# Reshaping a minibinder against a Solobacterium nucleic acid-binding domain

The target is a nucleic acid-binding domain protein from Solobacterium, and the sequence used here may be just one domain of it. The binding site is mostly β-strand, with some neighboring loops, and mixes hydrophobic and charged side chains.

Target sequence: MLNTFVLLGKVHSLPLIQGTNLSENQSTIEIECQRAFTDNGVMSDIFTVRLWRGIAESCKAACKIGTVIAIKGRVEVNLQTKAMELIAEKVEFIR

Starting binder, a helical minibinder of 84 residues: SLSMAEVLLRLLRRVGIELSEERRERLARRLARSLARVFDDPDEERAFRAFLRRHEERVRRGDRGAVEQVRDLFRAILRGAARQ

Predicted structure:
Amino acid sequence: MLNTFVLLGKVHSLPLIQGTNLSENQSTIEIECQRAFTDNGVMSDIFTVRLWRGIAESCKAACKIGTVIAIKGRVEVNLQTKAMELIAEKVEFIR
Amino acid sequence: SLSMAEVLLRLLRRVGIELSEERRERLARRLARSLARVFDDPDEERAFRAFLRRHEERVRRGDRGAVEQVRDLFRAILRGAARQ
Repeated sequence: MLNTFVLLGKVHSLPLIQGTNLSENQSTIEIECQRAFTDNGVMSDIFTVRLWRGIAESCKAACKIGTVIAIKGRVEVNLQTKAMELIAEKVEFIR
Repeated sequence: SLSMAEVLLRLLRRVGIELSEERRERLARRLARSLARVFDDPDEERAFRAFLRRHEERVRRGDRGAVEQVRDLFRAILRGAARQ
């Protein structure tokens, strides 16, 4: 089945690398993506994207707030919270 | 059909990024290569190219929101490159 998302935007917050062994996608990054046509003064969305530890380390090493980044990944529903989560599979720093 | 680099170059020209034509061409090719590393499926690349062409059309029509969006993105890219 097909399940993918792609975002192109600016880093809004950098991931925190916590703990001694983050073997799963527990880190997050926030990315600001401007909306094309808004009528109420809200011009951007801030997406939270979950990152595997290796990707999170790459983001922390390669970018700052405002860096343009492309993220490709998949969408999952958290089975406990029922919240939709964006899971990064690939990132590219656009510079 | 136009390559991603060609679509990006047309956008750079239309939104008036302050670079020489040669530097616009180099930037467009560099950006296309970077984006190709995240779009590793030809269908995804084709879809993103179509998305860029839709923005180009809005810019061509003088849609000021689209113009400012595209310019702001390119300027952010250039600011990031300069910090290196």

Every structure here is predicted, and each effect reflects a computed assessment of the interface rather than a measurement.

At the start, binder helix 2 lies against target Ala70, Lys90, Glu92 and Ile94. Binder Asp40 and Glu44 pair with target Lys72, while helix 4 reaches target Lys10, Gln34 and Val68. Each variant is built on and compared with the reference, the best design so far. Mutations are always in the binder.

## L73Y

L73Y leaves predicted affinity about the same, so the reference stays. In helix 4, Leu73 packs against target Val68. Tyrosine keeps that contact and also reaches target Gly9 and Lys10. There appears to be room for a ring, but touching more surface brings no evident benefit.

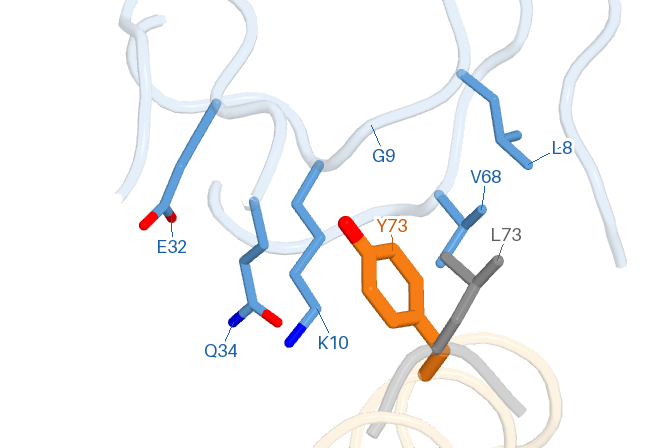
L73Y near target Gly9, Lys10 and Val68, with the old side chain in gray, the new one in orange and target residues in blue. Throughout, dashed lines are the polar contacts of just the one model drawn; the description keeps to bonds found in a majority of the models.

## A81S

The A81S variant ranks level with the reference and is set aside. Ala81, late in helix 4, rests against target Arg95, whereas serine only grazes it. That small contact probably contributes little.

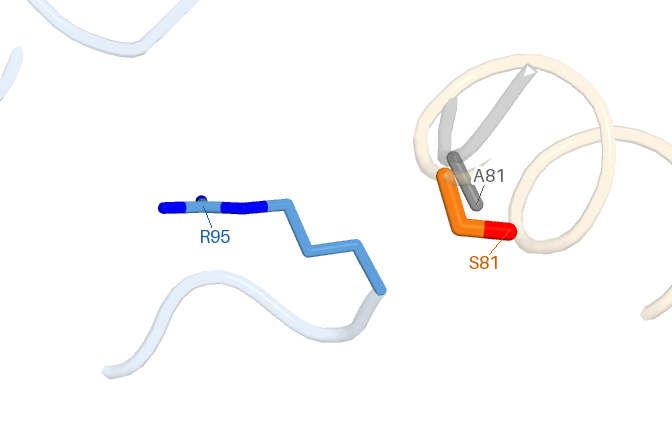
A81S beside target Arg95.

## V38L

V38L is expected to enhance affinity and becomes the reference. Val38, in helix 2, packs against target Ala70, Lys90 and Glu92. Leucine keeps these, adds target Lys72 and Val91, and hydrogen-bonds to Lys72 through its backbone. Nearby packing shifts too, with binder Leu31 replacing Leu35 against target Ile94.

The longer side chain probably fills the space over the strands better. Lysine and glutamate have hydrocarbon stems, so even a charged surface can suit a leucine.

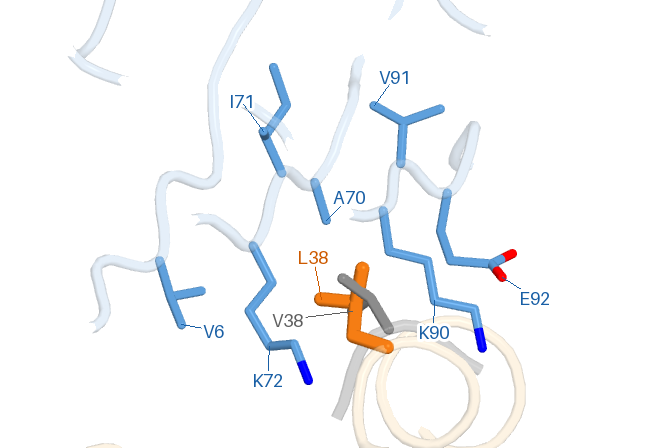
V38L among target Ala70, Lys72, Lys90, Val91 and Glu92.

## E44Q

Predicted affinity decreases sharply with E44Q, which is dropped. Glu44, in helix 3, forms a salt bridge with target Lys72; glutamine merely brushes Lys72 and Thr4. Binder Phe39 also loses its packing on that lysine. Since glutamine is nearly the same size as glutamate, the negative charge is probably what matters.

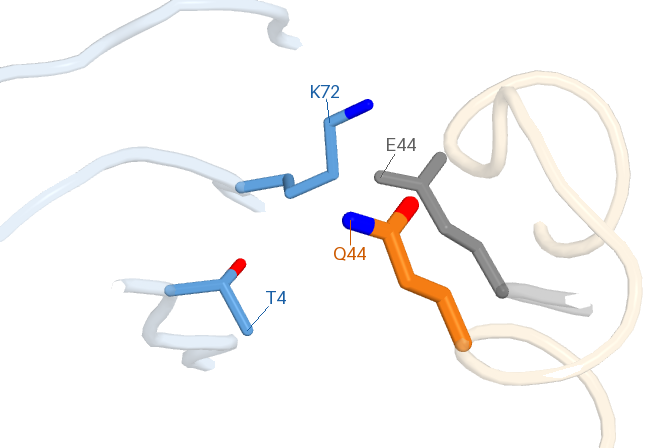
E44Q near target Thr4 and Lys72.

## S34Q, A66V and E68R

Together, S34Q, A66V and E68R score above the reference, and all three are carried forward. Ser34 in helix 2 hardly reaches the target, but glutamine packs on target Ile94 and hydrogen-bonds to the backbone of Phe93. In helix 4, residue 66 only skims target Ala36 before and after. Arg68 trades the glutamate's backbone hydrogen bond to target Gln34 for packing on Val42, and binder Asp72 loses its salt bridge to target Lys10.

Glutamine's longer reach is a plausible source of the gain, though no mutation is tested alone.

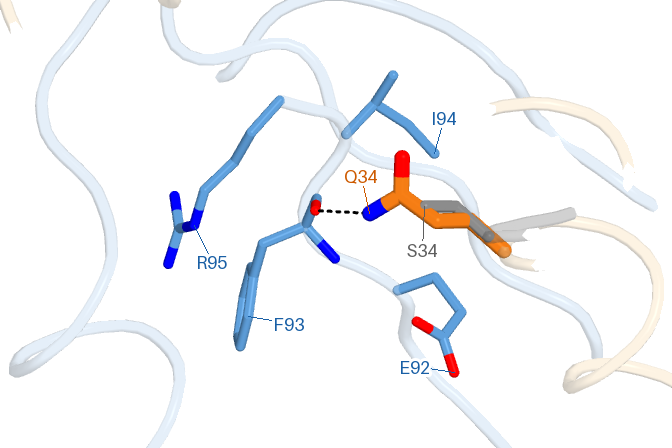
S34Q beside target Glu92, Phe93, Ile94 and Arg95.

## L31V, H55K and A76G

The combination of L31V, H55K and A76G is expected to help and becomes the new reference. Val31 in helix 2 retains the leucine's contact with target Ile94. Lys55 in helix 3 just touches target Ala36, where histidine had no steady contact. In helix 4, glycine gives up most of Ala76's packing on target Lys10.

Elsewhere, binder Leu35 settles onto target Leu8 and Ile94, while binder Gln34 loses its bond to Phe93. Smaller side chains may let the helices seat differently, but the credit cannot be divided.

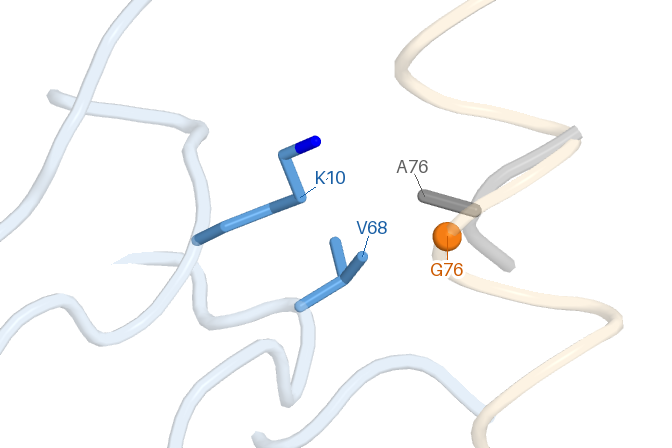
A76G near target Lys10 and Val68.

## L27R

L27R ranks lower and is not kept. Neither leucine nor arginine at this helix 2 position holds a steady target contact, so direct contacts do not explain the result. Binder Leu35 does lose target Ile94 amid other shifts, suggesting an indirect effect on how the helix sits.

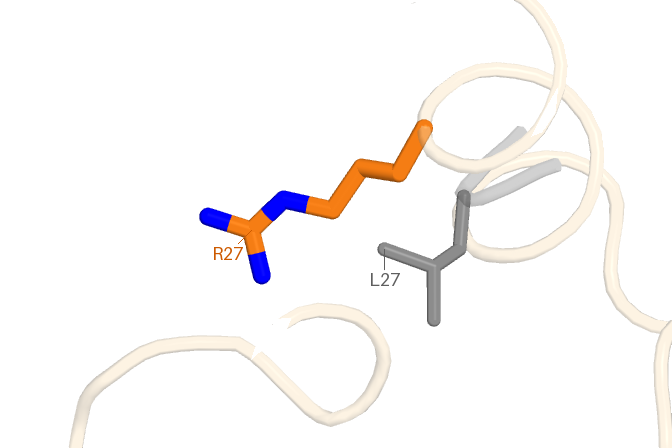
L27R, with no target residue close enough to draw.

## L38D, D72N and G76A

L38D with D72N and G76A scores far below the reference and is discarded. The complex can no longer be modelled with confidence, so only the old contacts can guide us. Aspartate puts a charge where Leu38 packed across the strands, close to target Glu92. Asparagine removes the charge that binder Asp72 pairs with target Lys10 in the reference, and alanine restores a methyl group at 76. Losing the leucine is a likely cause, though it is not isolated.

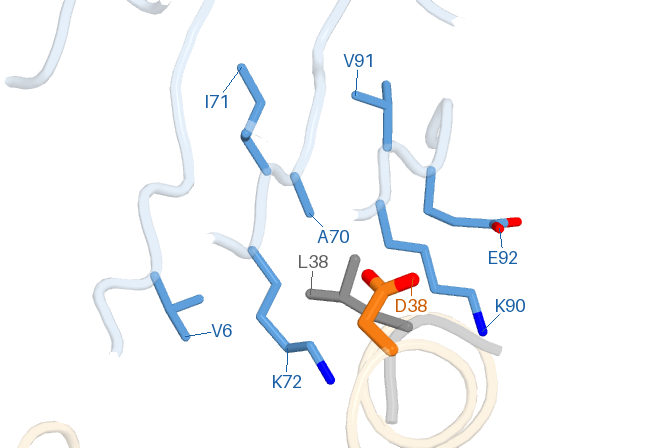
L38D with target Ala70, Lys72, Lys90 and Glu92.

## R37W, V66A and I77Q

R37W, V66A and I77Q together are expected to reduce affinity greatly, and the reference stays. No reliable binding arrangement emerges. Tryptophan cannot reproduce the salt bridge from Arg37, in helix 2, to target Glu92. Glutamine makes position 77 polar, where isoleucine in helix 4 packed on target Val68, Ile94 and Arg95. Either could be costly, whereas Val66 had little contact to lose.

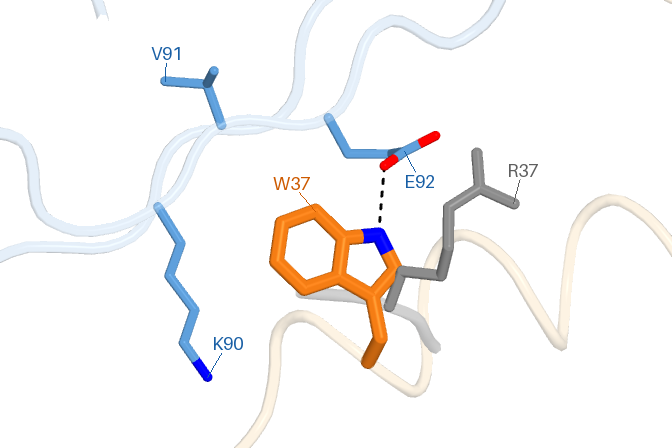
R37W beside target Lys90, Val91 and Glu92.

## R49A, L52F and R83E

With R49A, L52F and R83E, predicted affinity is essentially unchanged, and none is kept. In helix 3, position 49 has no steady contact either way, while Phe52 newly reaches target Leu8. At the end of helix 4, Arg83 grazed target Thr67, and glutamate instead forms a salt bridge with Lys64. However, binder Asp40 loses its bridge to target Lys90, so gains and losses may cancel.

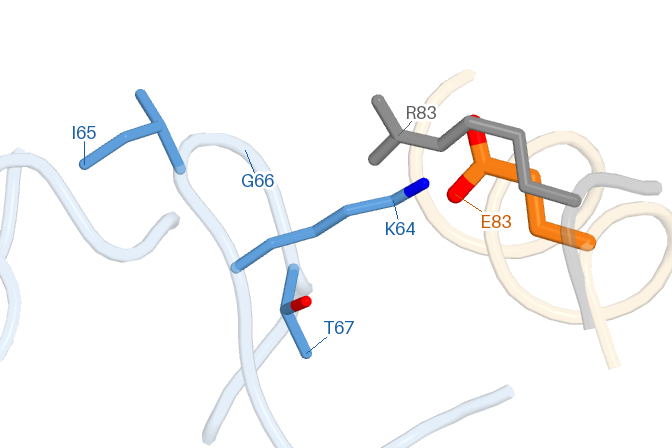
R83E near target Lys64 and Thr67.

## L35F, K55E and L73V

The variant carrying L35F, K55E and L73V scores below the reference and is dropped. Phe35 touches target Leu8 and Ile94, just as leucine did. Glu55 loses a faint contact with target Ala36, and the shorter Val73 keeps target Leu8 but loses Val68. Binder Phe48 also leaves target Val6. Thinner hydrophobic packing may be responsible, although the ring at 35 could also fit less well.

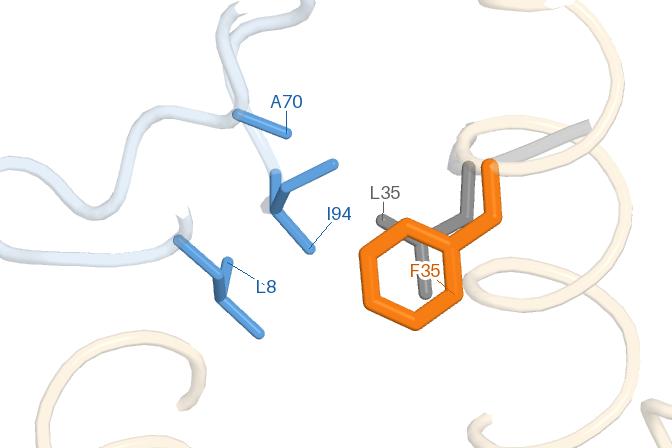
L35F among target Leu8, Ala70 and Ile94.

## R68D, I77D and A81K

R68D, I77D and A81K are expected to hurt badly as a set and are not adopted. In the reference, Arg68 hydrogen-bonds to target Gln34 and the Arg35 backbone and packs on Met43. Aspartate has only a backbone bond to that glutamine. Asp77 abandons the isoleucine's packing on target Val68, Ile94 and Arg95, while residue 81 still just brushes Arg95. Short, charged aspartates seem poor substitutes for both long polar reach and hydrophobic bulk.

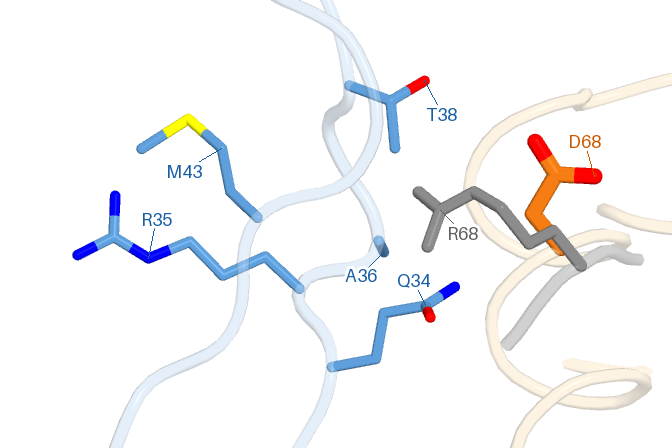
R68D near target Gln34, Arg35 and Met43.

## R30E, Q34H and D40N

Predicted affinity decreases with R30E, Q34H and D40N, so the reference is retained. In helix 2, Glu30 loses the arginine's hydrogen bond to the backbone of target Arg95. His34 stays on target Ile94 but bonds to Glu92 and the Phe93 backbone instead of Arg95. In the following loop, Asn40 swaps salt bridges with target Lys72 and Lys90 for a hydrogen bond to Lys90. The new bonds apparently do not repay these losses.

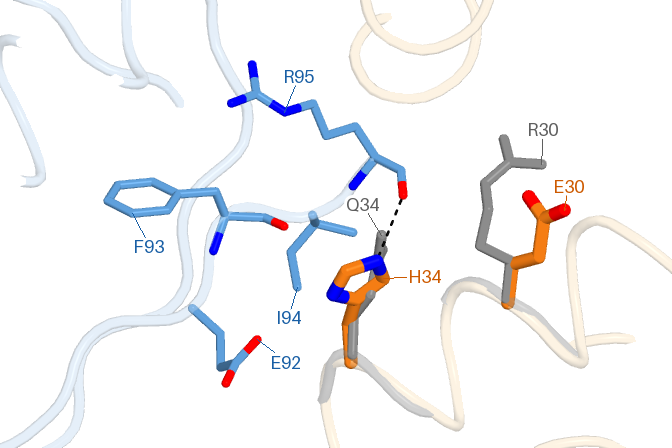
Q34H and R30E beside target Glu92, Phe93, Ile94 and Arg95.

## L35S

L35S ranks far lower and is discarded. Leu35 spans target Leu8 and Ile94, and with serine the binder has no dependable modelled position on the target. A small polar group probably leaves this hydrophobic patch unfilled. Because the mutation is alone, the loss can be assigned to this position.

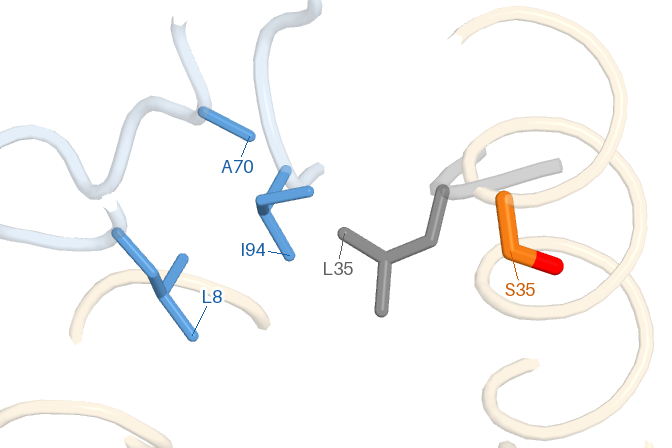
L35S facing target Leu8, Ala70 and Ile94.

## L35I, R37I and G76D

Combining L35I, R37I and G76D is expected to reduce affinity, and the reference stands. Isoleucine branches closer to the backbone than leucine, and at 35 it scarcely touches target Leu8 and Ile94. Ile37 keeps the backbone bond to target Lys90 and packing on Glu92, but not the salt bridge. Asp76 pairs with target Lys10 as binder Asp72 lets go, so that bridge is only relocated and may offset little.

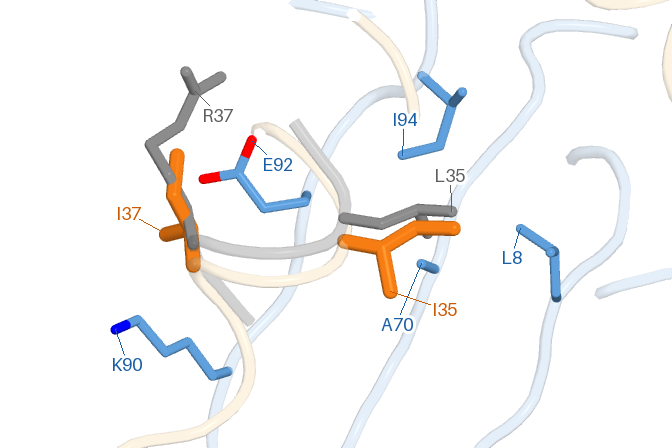
R37I and L35I with target Leu8, Lys90, Glu92 and Ile94.

## V31L, R68I and Q69S

V31L, R68I and Q69S score far below the reference and are left behind. Leu31 only grazes target Ile94, which valine packed against. In helix 4, Ile68 loses the arginine's hydrogen bonds and its contact with target Met43. Ser69 gives up Gln69's bond to the backbone of target Gln34 and its packing on Gln34 and Ala36. Both barely reach target Gln34, suggesting that this region needs long polar side chains.

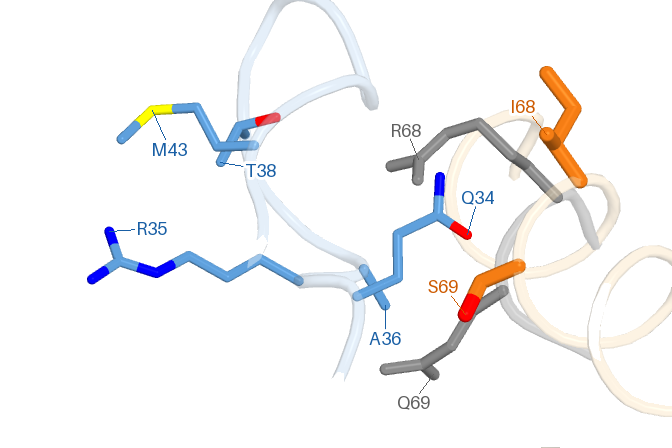
R68I and Q69S near target Gln34, Arg35, Ala36 and Met43.

## R53A

R53A makes no clear difference to predicted affinity and is not kept. Neither side chain at this helix 3 position contacts the target steadily, which fits the neutral result.

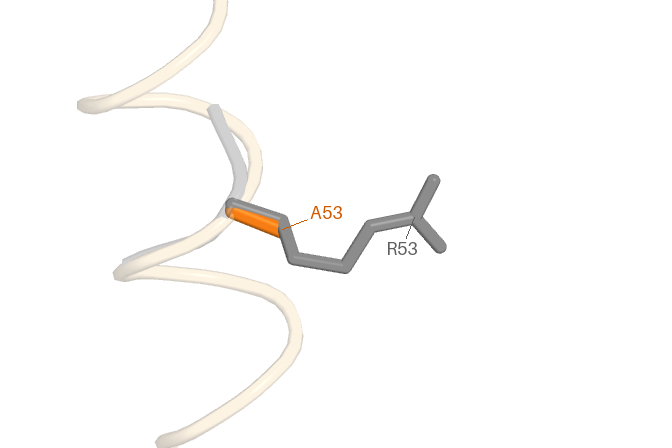
R53A, with no target residue within drawing range.

## The final design

The best design carries L31V, S34Q, V38L, H55K, A66V, E68R and A76G. It ranks far above the start, and its interface is predicted with confidence.

Final sequence: SLSMAEVLLRLLRRVGIELSEERRERLARRVARQLARLFDDPDEERAFRAFLRRKEERVRRGDRGVVRQVRDLFRGILRGAARQ

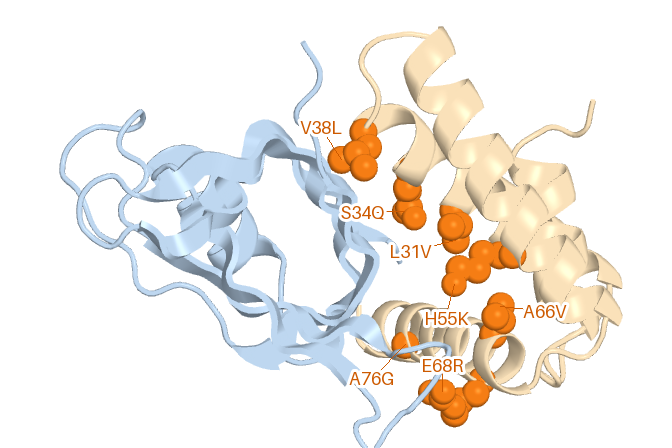
The final complex, with the target in pale blue, the binder in pale orange and side chains that differ from the start as orange spheres.

## What this target wants from a binder

The predictions favor hydrophobic packing on the strands, bordered by complementary charges. Single mutations give the clearest evidence: binder Leu38 over target Ala70 and its neighbors, Leu35 on target Leu8 and Ile94, and a negative charge at 44 for target Lys72.

Grouped mutations suggest, less firmly, keeping binder Ile77 and a sizeable hydrophobic residue at 73 against target Val68. They also favor Arg37 for target Glu92, Asp40 for Lys72 and Lys90, and long polar residues at 68 and 69 for the region around target Gln34. Binder Arg30 and Gln34 supply hydrogen bonds to the backbone of target Arg95.

The predictions argue against small polar or charged residues at 35, 38 and 77, and against neutralizing the acids that face target Lys72. Extra peripheral contacts offer little expected gain, and even a position off the interface, such as 27, may not be free to change.